# Tuning a minibinder against a Perkinsela leucine-rich repeat protein

The target is a leucine-rich repeat protein from Perkinsela sp. CCAP 1560/4.

Target sequence: MYSIDPELFAASVDVSCLNVKGTISTERFPRTLVYFTVLRNQLTGTFATIGLPPVMQSLCINGNAFHGSLNVTTLPATMEHFSASSNKFSGTLDLTNLRTCIRSLCLDENLFTGPVDIGQLPPSLEVLLLYDNSICQDTLTVGDITRNMKSISILRGNTIGKIIDKKGRPFRNTKLL

Starting binder: MDSEEPKIKLELERRDGDNPVKVFHFDFYFKDGKIKIKLKERDLNSDDEFEYEYDENDPDSGLDGITISAIQTLRSLF

Modelled complex:
Amino acid sequence: MYSIDPELFAASVDVSCLNVKGTISTERFPRTLVYFTVLRNQLTGTFATIGLPPVMQSLCINGNAFHGSLNVTTLPATMEHFSASSNKFSGTLDLTNLRTCIRSLCLDENLFTGPVDIGQLPPSLEVLLLYDNSICQDTLTVGDITRNMKSISILRGNTIGKIIDKKGRPFRNTKLL
Amino acid sequence: MDSEEPKIKLELERRDGDNPVKVFHFDFYFKDGKIKIKLKERDLNSDDEFEYEYDENDPDSGLDGITISAIQTLRSLF
Repeated sequence: MYSIDPELFAASVDVSCLNVKGTISTERFPRTLVYFTVLRNQLTGTFATIGLPPVMQSLCINGNAFHGSLNVTTLPATMEHFSASSNKFSGTLDLTNLRTCIRSLCLDENLFTGPVDIGQLPPSLEVLLLYDNSICQDTLTVGDITRNMKSISILRGNTIGKIIDKKGRPFRNTKLL
Repeated sequence: MDSEEPKIKLELERRDGDNPVKVFHFDFYFKDGKIKIKLKERDLNSDDEFEYEYDENDPDSGLDGITISAIQTLRSLF
């Protein structure tokens, strides 16, 4: 049983659509893990980002029953794609301190309440999905939409009042949101 | 189901220090309550590739140590 090669390290794991139950302790992830997907299972509990492997580039936990808060500012600096859509995450989101490699952040279909500020998105970001949450805020600050932005969706399924730029002026292209 | 889409995918590496030297790619298939596992092994220095298959329905098929390590890795995550 324990004759396993000690230099054998996990780099990629995909366990999807298998009705897996239980919780995930991210401190137990192999430190070499680069890709991790557990799409559409029955996983529950909270999800800690601060303990994620430092070389991780892609993480998908969509379609589970994770709850509690979610801290996207402590994602690994190498993270390019993070998707936690269709869970039960709640609380606020800090989108003003995202790491510089992030290209895709999908947090749609949760219970996030906001407030959110999208005025300081990193230039690497190409996808930001926040639709169908519980965001309720009087004002949404929108900065320069990055030249690489391909898909952004925030307004649908949320309650947001005024949409302003960083200088406090009305934001003109609200249909892009 | 076993012919097109694996249910679990796992990639393991054998390393020399911090440098990967071999990559092991596993596809797990489940059919009729039994497991089929395909393993592709690639040597990064020589570019040699080897394929192995475990099929629970095949009485001549047996698990090797690398595949056992893959199974134990998955169990440790959940």

All structures and outcomes here are computed predictions, not bench measurements.

## 1. Leu77

Problem: What does isoleucine in place of Leu77 do at the end of the binder's helix?

Solution: The mutant ranks about the same, so the starting design remains the incumbent. Isoleucine keeps the contact with target Phe29 and trades Val13 for Pro30 and Phe36, apparently an even exchange of hydrophobic partners.

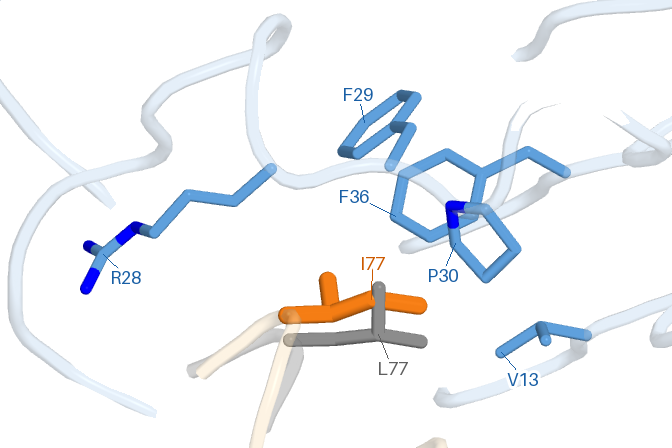
Isoleucine (orange) in place of Leu77 (gray), with target Val13, Phe29, Pro30 and Phe36 (blue). Throughout, dashed lines are the polar contacts of just the one model drawn; the discussion ignores those that don't recur across predictions.

## 2. Asp64 and Ser76

Problem: How does the helix take lysine in place of Asp64 and arginine in place of Ser76?

Solution: The mutant ranks far worse. Asp64 had no stable target contact, while Ser76's backbone hydrogen-bonded to target Arg28. The new complex cannot be modelled reliably, leaving the cause unclear.

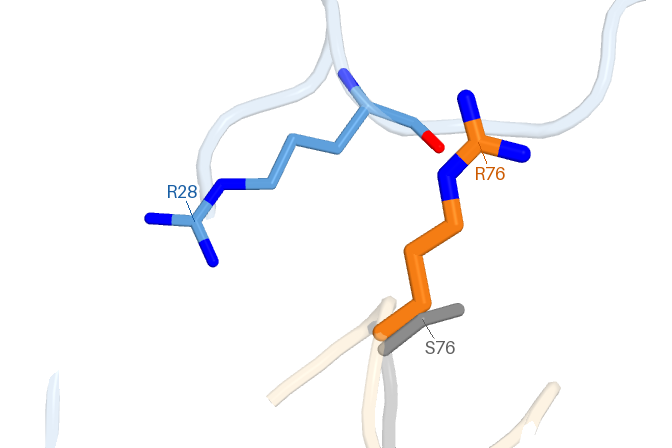
Arginine in place of Ser76, with target Arg28.

## 3. Glu11

Problem: What about asparagine in place of Glu11, on the binder's first strand?

Solution: The ranking hardly moves, and the incumbent stays. Both residues form backbone hydrogen bonds with target Ala11 and Ser12, and asparagine replaces packing against Ser12 with another hydrogen bond. The backbone pairing probably matters most here.

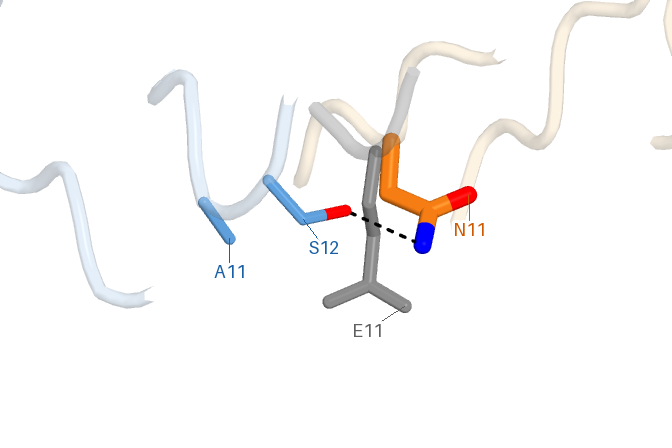
Asparagine in place of Glu11, with target Ala11 and Ser12.

## 4. Asp64, Gly65 and Ile68

Problem: What if the helix carries lysine in place of Asp64, arginine in place of Gly65 and phenylalanine in place of Ile68?

Solution: This mutant roughly ties with the incumbent and is set aside. None of the original residues touched the target consistently. Arg65 now rests against target Asp5, but Lys64 and Phe68 find no lasting partner.

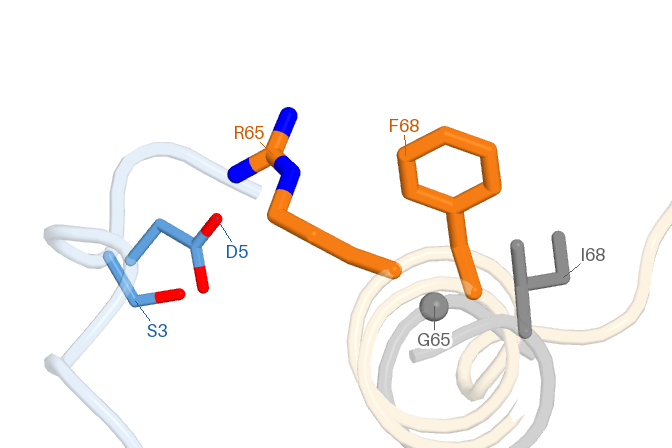
Arginine in place of Gly65 and phenylalanine in place of Ile68, with target Ser3 and Asp5.

## 5. Leu10, Leu12 and Phe78

Problem: How do methionine in place of Leu10, isoleucine in place of Leu12 and isoleucine in place of Phe78 fare together?

Solution: They underperform in silico. On the first strand, Met10 keeps target Val13, while Ile12 exchanges target Leu8 and Ala10 for Phe9. The binder's terminal Phe78 nestled among target Val15, Val20, Ile24, Val38 and Leu43, whereas isoleucine only grazes the first two. That lost packing is a plausible cause, though it is not isolated here.

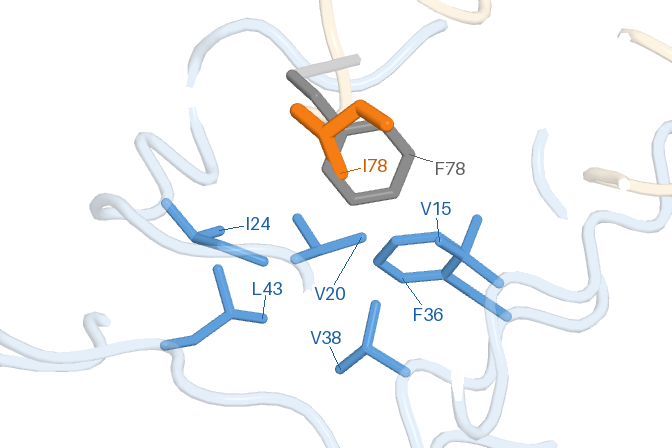
Isoleucine in place of Phe78, with target Val15, Val20, Ile24, Val38 and Leu43.

## 6. Leu10, Gln72 and Leu77

Problem: What follows from aspartate in place of Leu10, phenylalanine in place of Gln72 and tyrosine in place of Leu77?

Solution: The mutant ranks far worse, with no dependable binding geometry. Leu10 and Leu77 both touched target Val13, while the helix's Gln72 had no regular partner. A charge or a bulky polar ring may suit that greasy surface poorly, but no single mutation can be blamed.

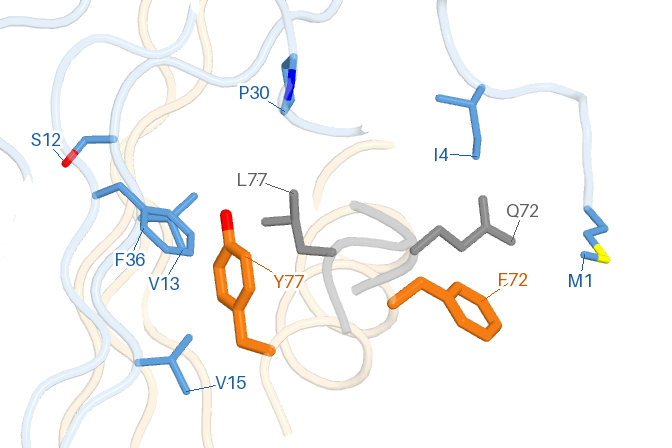
Tyrosine in place of Leu77 and phenylalanine in place of Gln72, overlaid on the incumbent's pose, with target Ile4, Val13, Pro30 and Phe36.

## 7. Leu10, Leu12 and Glu13

Problem: How does the first strand respond to glutamate in place of Leu10, methionine in place of Leu12 and aspartate in place of Glu13?

Solution: The mutant underperforms badly in silico and cannot be placed with confidence. The old residues covered target Leu8, Ala10, Ala11 and Val13. An acid at position 10 is again a suspect, although aspartate's low strand propensity could also contribute.

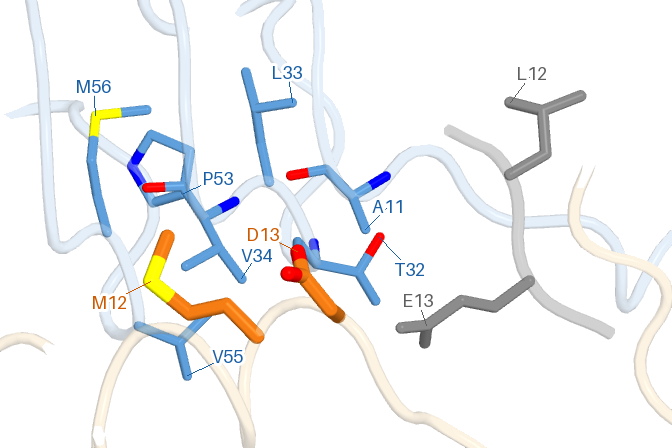
Methionine in place of Leu12 and aspartate in place of Glu13, overlaid on the incumbent's pose, with target Ala11, Thr32, Leu33 and Val34.

## 8. Asp64

Problem: What does lysine in place of Asp64 do alone?

Solution: It ranks worse. Neither side chain holds on to the target, though binder Leu12 loses its contact with target Leu8. The local contacts do not explain the result.

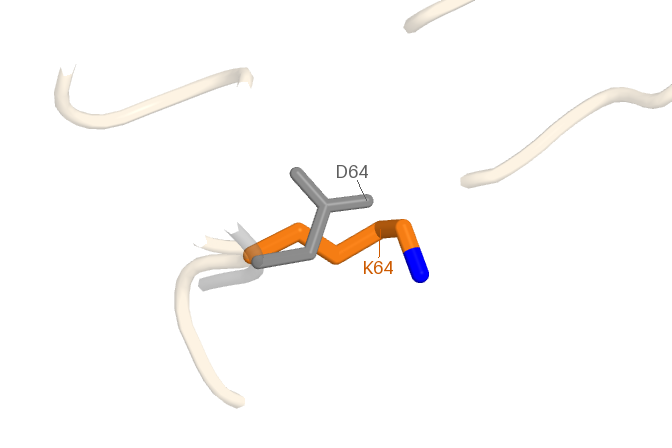
Lysine in place of Asp64, with no target residue near enough to show.

## 9. Gly65, Ile68 and Ser69

Problem: What happens with arginine in place of Gly65, phenylalanine in place of Ile68 and threonine in place of Ser69?

Solution: The modelled interface improves, and this mutant becomes the incumbent. Of the old trio, only Ser69 even brushed the target, at Leu8. Now Arg65 hydrogen-bonds to target Ser3 and the Ile4 backbone and lies against Asp5, while Phe68 covers target Tyr2 and Ser3. Thr69 bonds to the target's Asp5 backbone and presses on Leu8, jobs suited to its hydroxyl and methyl groups.

Engaging the target's N-terminal loop seems to outweigh binder Leu10 losing target Val13. Mutant 4 differs at both 64 and 69, so threonine cannot take sole credit.

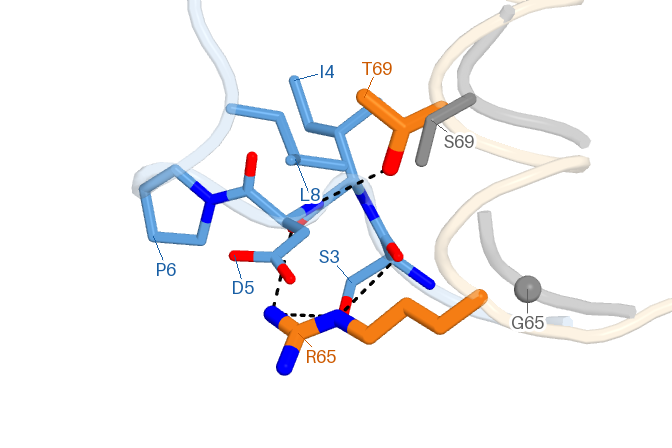
Arginine in place of Gly65 and threonine in place of Ser69, with target Ser3, Ile4, Asp5 and Leu8.

## 10. Thr69

Problem: How does aspartate in place of Thr69 compare?

Solution: The modelled interface deteriorates sharply. Aspartate keeps threonine's contacts and adds target Ile4, but binder Arg65 loses hydrogen bonds to the target's Ser3 side chain and Ile4 backbone, along with its packing against Asp5. A negative charge beside target Asp5 and Leu8 probably unsettles this network.

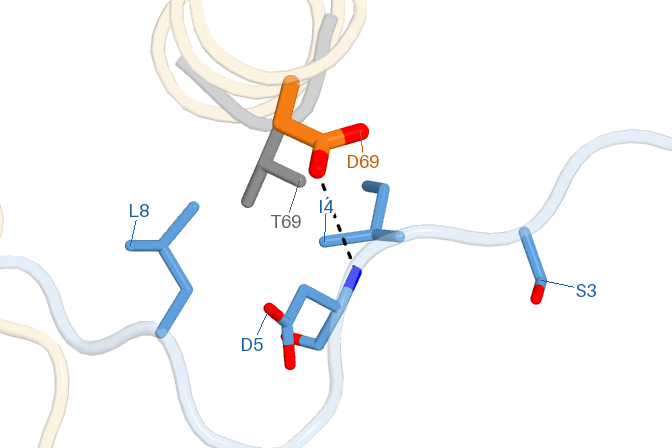
Aspartate in place of Thr69, with target Ser3, Ile4, Asp5 and Leu8.

## 11. Glu13 and Asp60

Problem: What comes of leucine in place of Glu13 and proline in place of Asp60?

Solution: The pair outperforms the incumbent in silico and is carried forward. Leu13 retains the backbone bond to target Phe9 and the contact with Ala11, whose methyl group may prefer a nonpolar neighbour. Position 60, in a loop, stays off the target, but proline might stiffen the approach to the helix, where Asp64 now meets target Tyr2. Either mutation could be responsible.

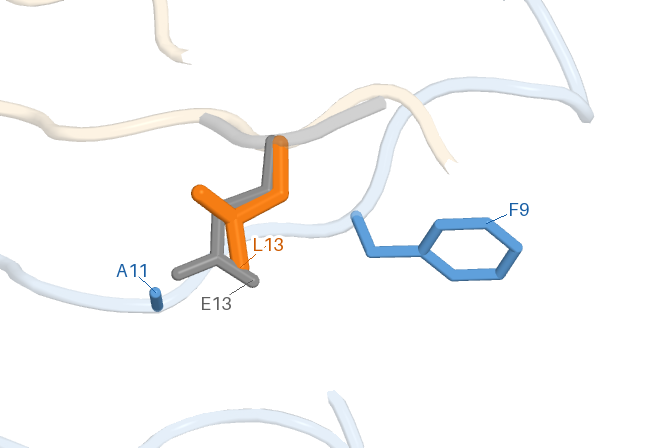
Leucine in place of Glu13, with target Phe9 and Ala11.

## 12. Arg65 and Phe68

Problem: Where do methionine in place of Arg65 and tyrosine in place of Phe68 leave the design?

Solution: It ranks worse. Tyrosine preserves the ring's contacts with target Tyr2, Ser3 and Ile4. Methionine still reaches target Asp5 but cannot donate arginine's hydrogen bonds, the likelier explanation, though neither mutation is tested alone.

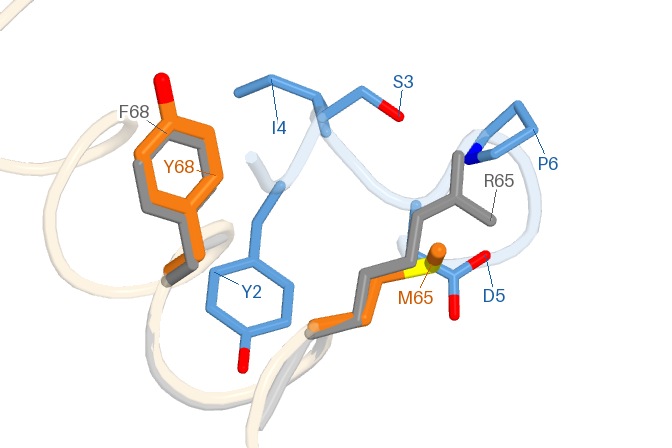
Methionine in place of Arg65 and tyrosine in place of Phe68, with target Tyr2, Ser3, Ile4 and Asp5.

## 13. Phe78

Problem: What is the effect of valine in place of Phe78?

Solution: The mutant underperforms by a wide margin in silico. Valine makes no lasting contact with the hydrophobic target cluster that held the ring. It is nonpolar too, but presumably too short to reach.

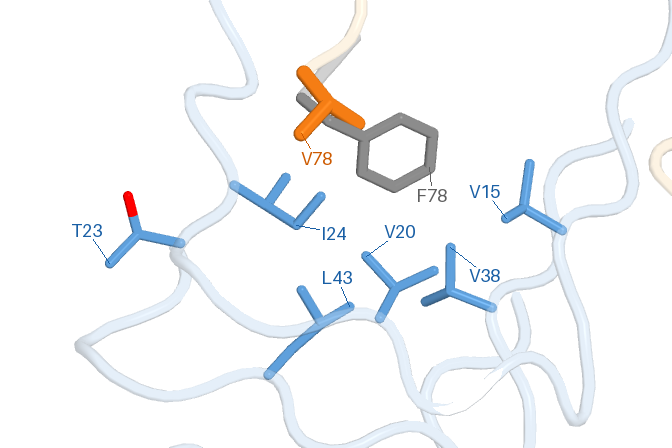
Valine in place of Phe78, with target Val15, Val20, Ile24, Val38 and Leu43.

## 14. Asp64

Problem: How does serine in place of Asp64 fare?

Solution: It ranks about level, and the incumbent keeps aspartate. Serine gives up both the hydrogen bond and the packing with target Tyr2, which suggests that these contacts contribute little.

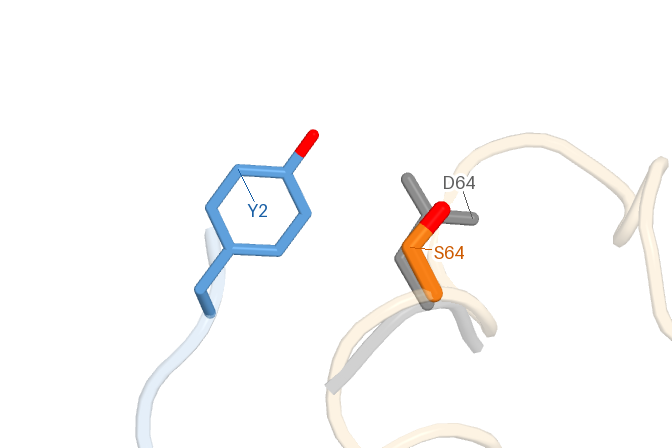
Serine in place of Asp64, with target Tyr2.

## 15. Phe78

Problem: What about serine in place of Phe78?

Solution: The modelled interface deteriorates severely. All the ring's packing disappears, and the residue makes only a backbone hydrogen bond to target Arg28. A small polar residue seems no substitute for a large hydrophobic anchor.

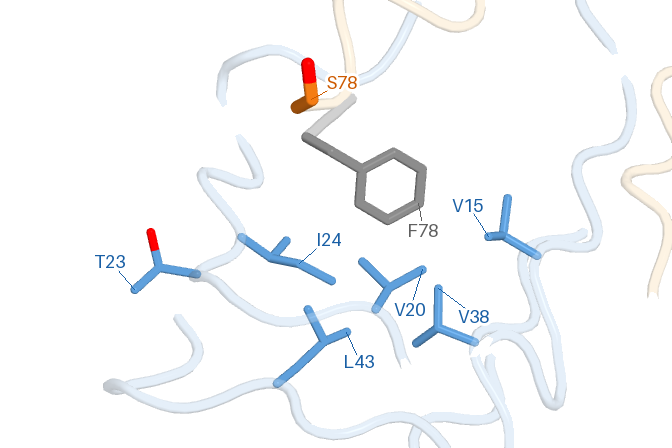
Serine in place of Phe78, with target Val15, Val20, Ile24, Val38 and Leu43.

## 16. Phe30

Problem: What does glutamate in place of Phe30 do on the binder's second strand?

Solution: The mutant ranks better and takes over as incumbent. Neither residue has a stable target contact, so the effect looks indirect. Binder Lys7 leaves target Leu18 to touch Asp14 and form a backbone bond with Ser16. Binder Pro6 picks up target Leu18, and binder Ile8 lets go of target Val15. Longer strand pairing may explain the gain, though how glutamate brings it about is unclear.

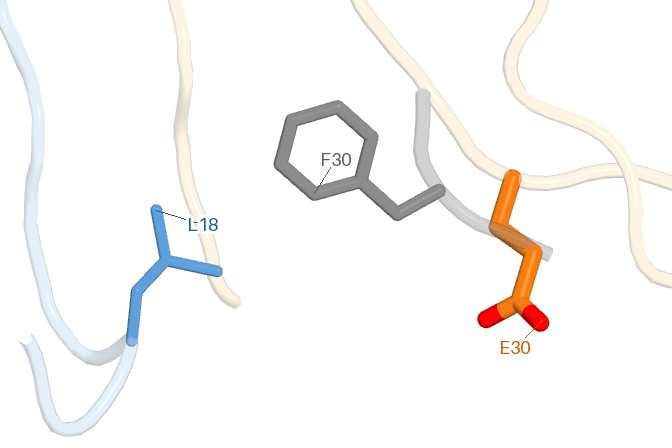
Glutamate in place of Phe30, with target Leu18.

## 17. Leu77

Problem: How does isoleucine in place of Leu77 behave on this incumbent?

Solution: The ranking is essentially unchanged, so leucine stays. Isoleucine again swaps target Val13 for Pro30 and Phe36. Neighbouring Phe78 gains target Phe36 but loses Val20 and Leu43, apparently just redistributing the packing.

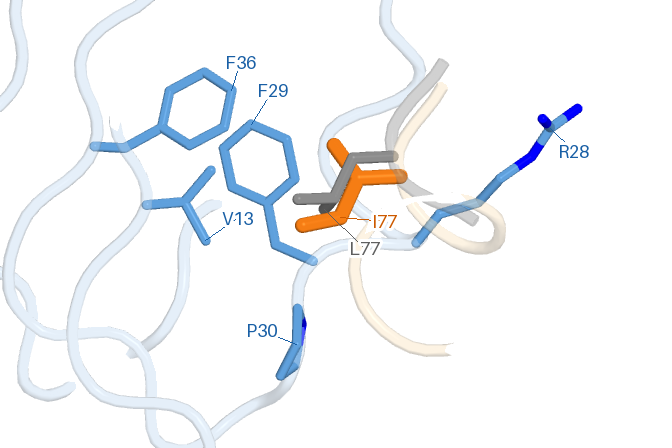
Isoleucine in place of Leu77, with target Val13, Phe29, Pro30 and Phe36.

## 18. Ser76 and Leu77

Problem: What if arginine in place of Ser76 accompanies isoleucine in place of Leu77?

Solution: The mutant ranks on a par with the incumbent and is not kept. Ser76 only skimmed target Arg28, whereas arginine lies against it and forms hydrogen bonds. Ile77 repeats its earlier trade, and binder Phe78 exchanges target Leu43 for Phe36. Repulsion between the two arginines might offset the added contacts.

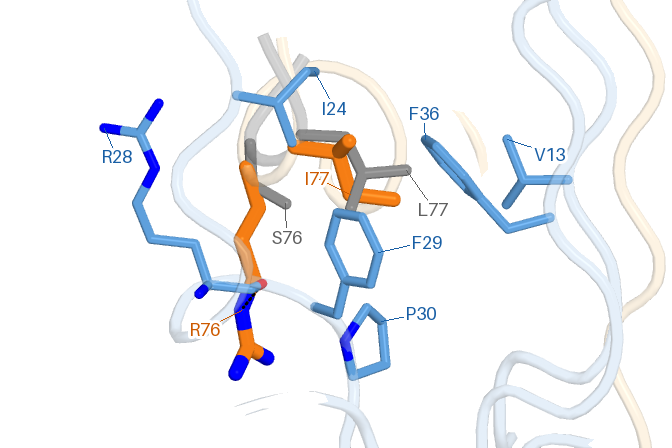
Arginine in place of Ser76 and isoleucine in place of Leu77, with target Arg28, Phe29, Pro30 and Phe36.

## What this target wants

The best design is mutant 16, which ranks far better than the start and has a confidently predicted interface. Its new residues are Leu13, Glu30, Pro60, Arg65, Phe68 and Thr69.

Final binder: MDSEEPKIKLELLRRDGDNPVKVFHFDFYEKDGKIKIKLKERDLNSDDEFEYEYDENDPPSGLDRITFTAIQTLRSLF

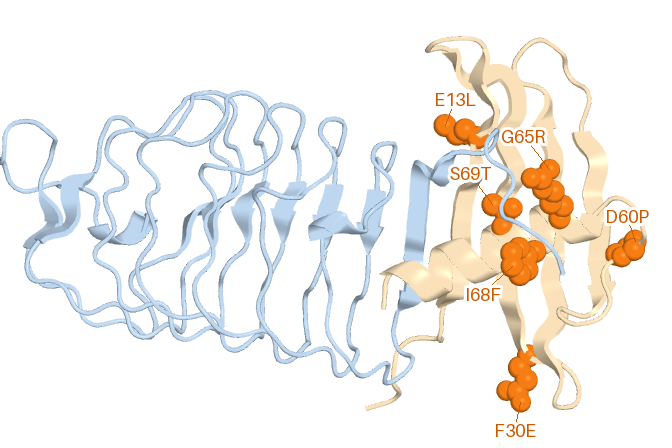
The final complex, with the target pale blue, the binder pale orange and the mutated side chains as orange spheres.

The predictions favor a binder that grips in three places. The first is a strand whose backbone, at positions 7, 9, 11 and 13, pairs with the target from Phe9 to Ser16. Leucines at 12 and 13 suit the nonpolar surface there, while position 11 accepts glutamate or asparagine.

The second is a large aromatic anchor, Phe78, set among target Val15, Val20, Ile24, Val38 and Leu43, with leucine or isoleucine beside it at 77. The third is a helix face that holds the target's N-terminal loop through a hydrogen-bond donor at 65 (arginine), an aromatic ring at 68 and a small neutral threonine at 69. Away from the interface, the predictions also favor Glu30, and Pro60 in company with Leu13.

They argue against shrinking Phe78, aspartate at 69 and lysine alone at 64. Acids at 10 and methionine at 65 also look risky, though that evidence comes only from combined mutations.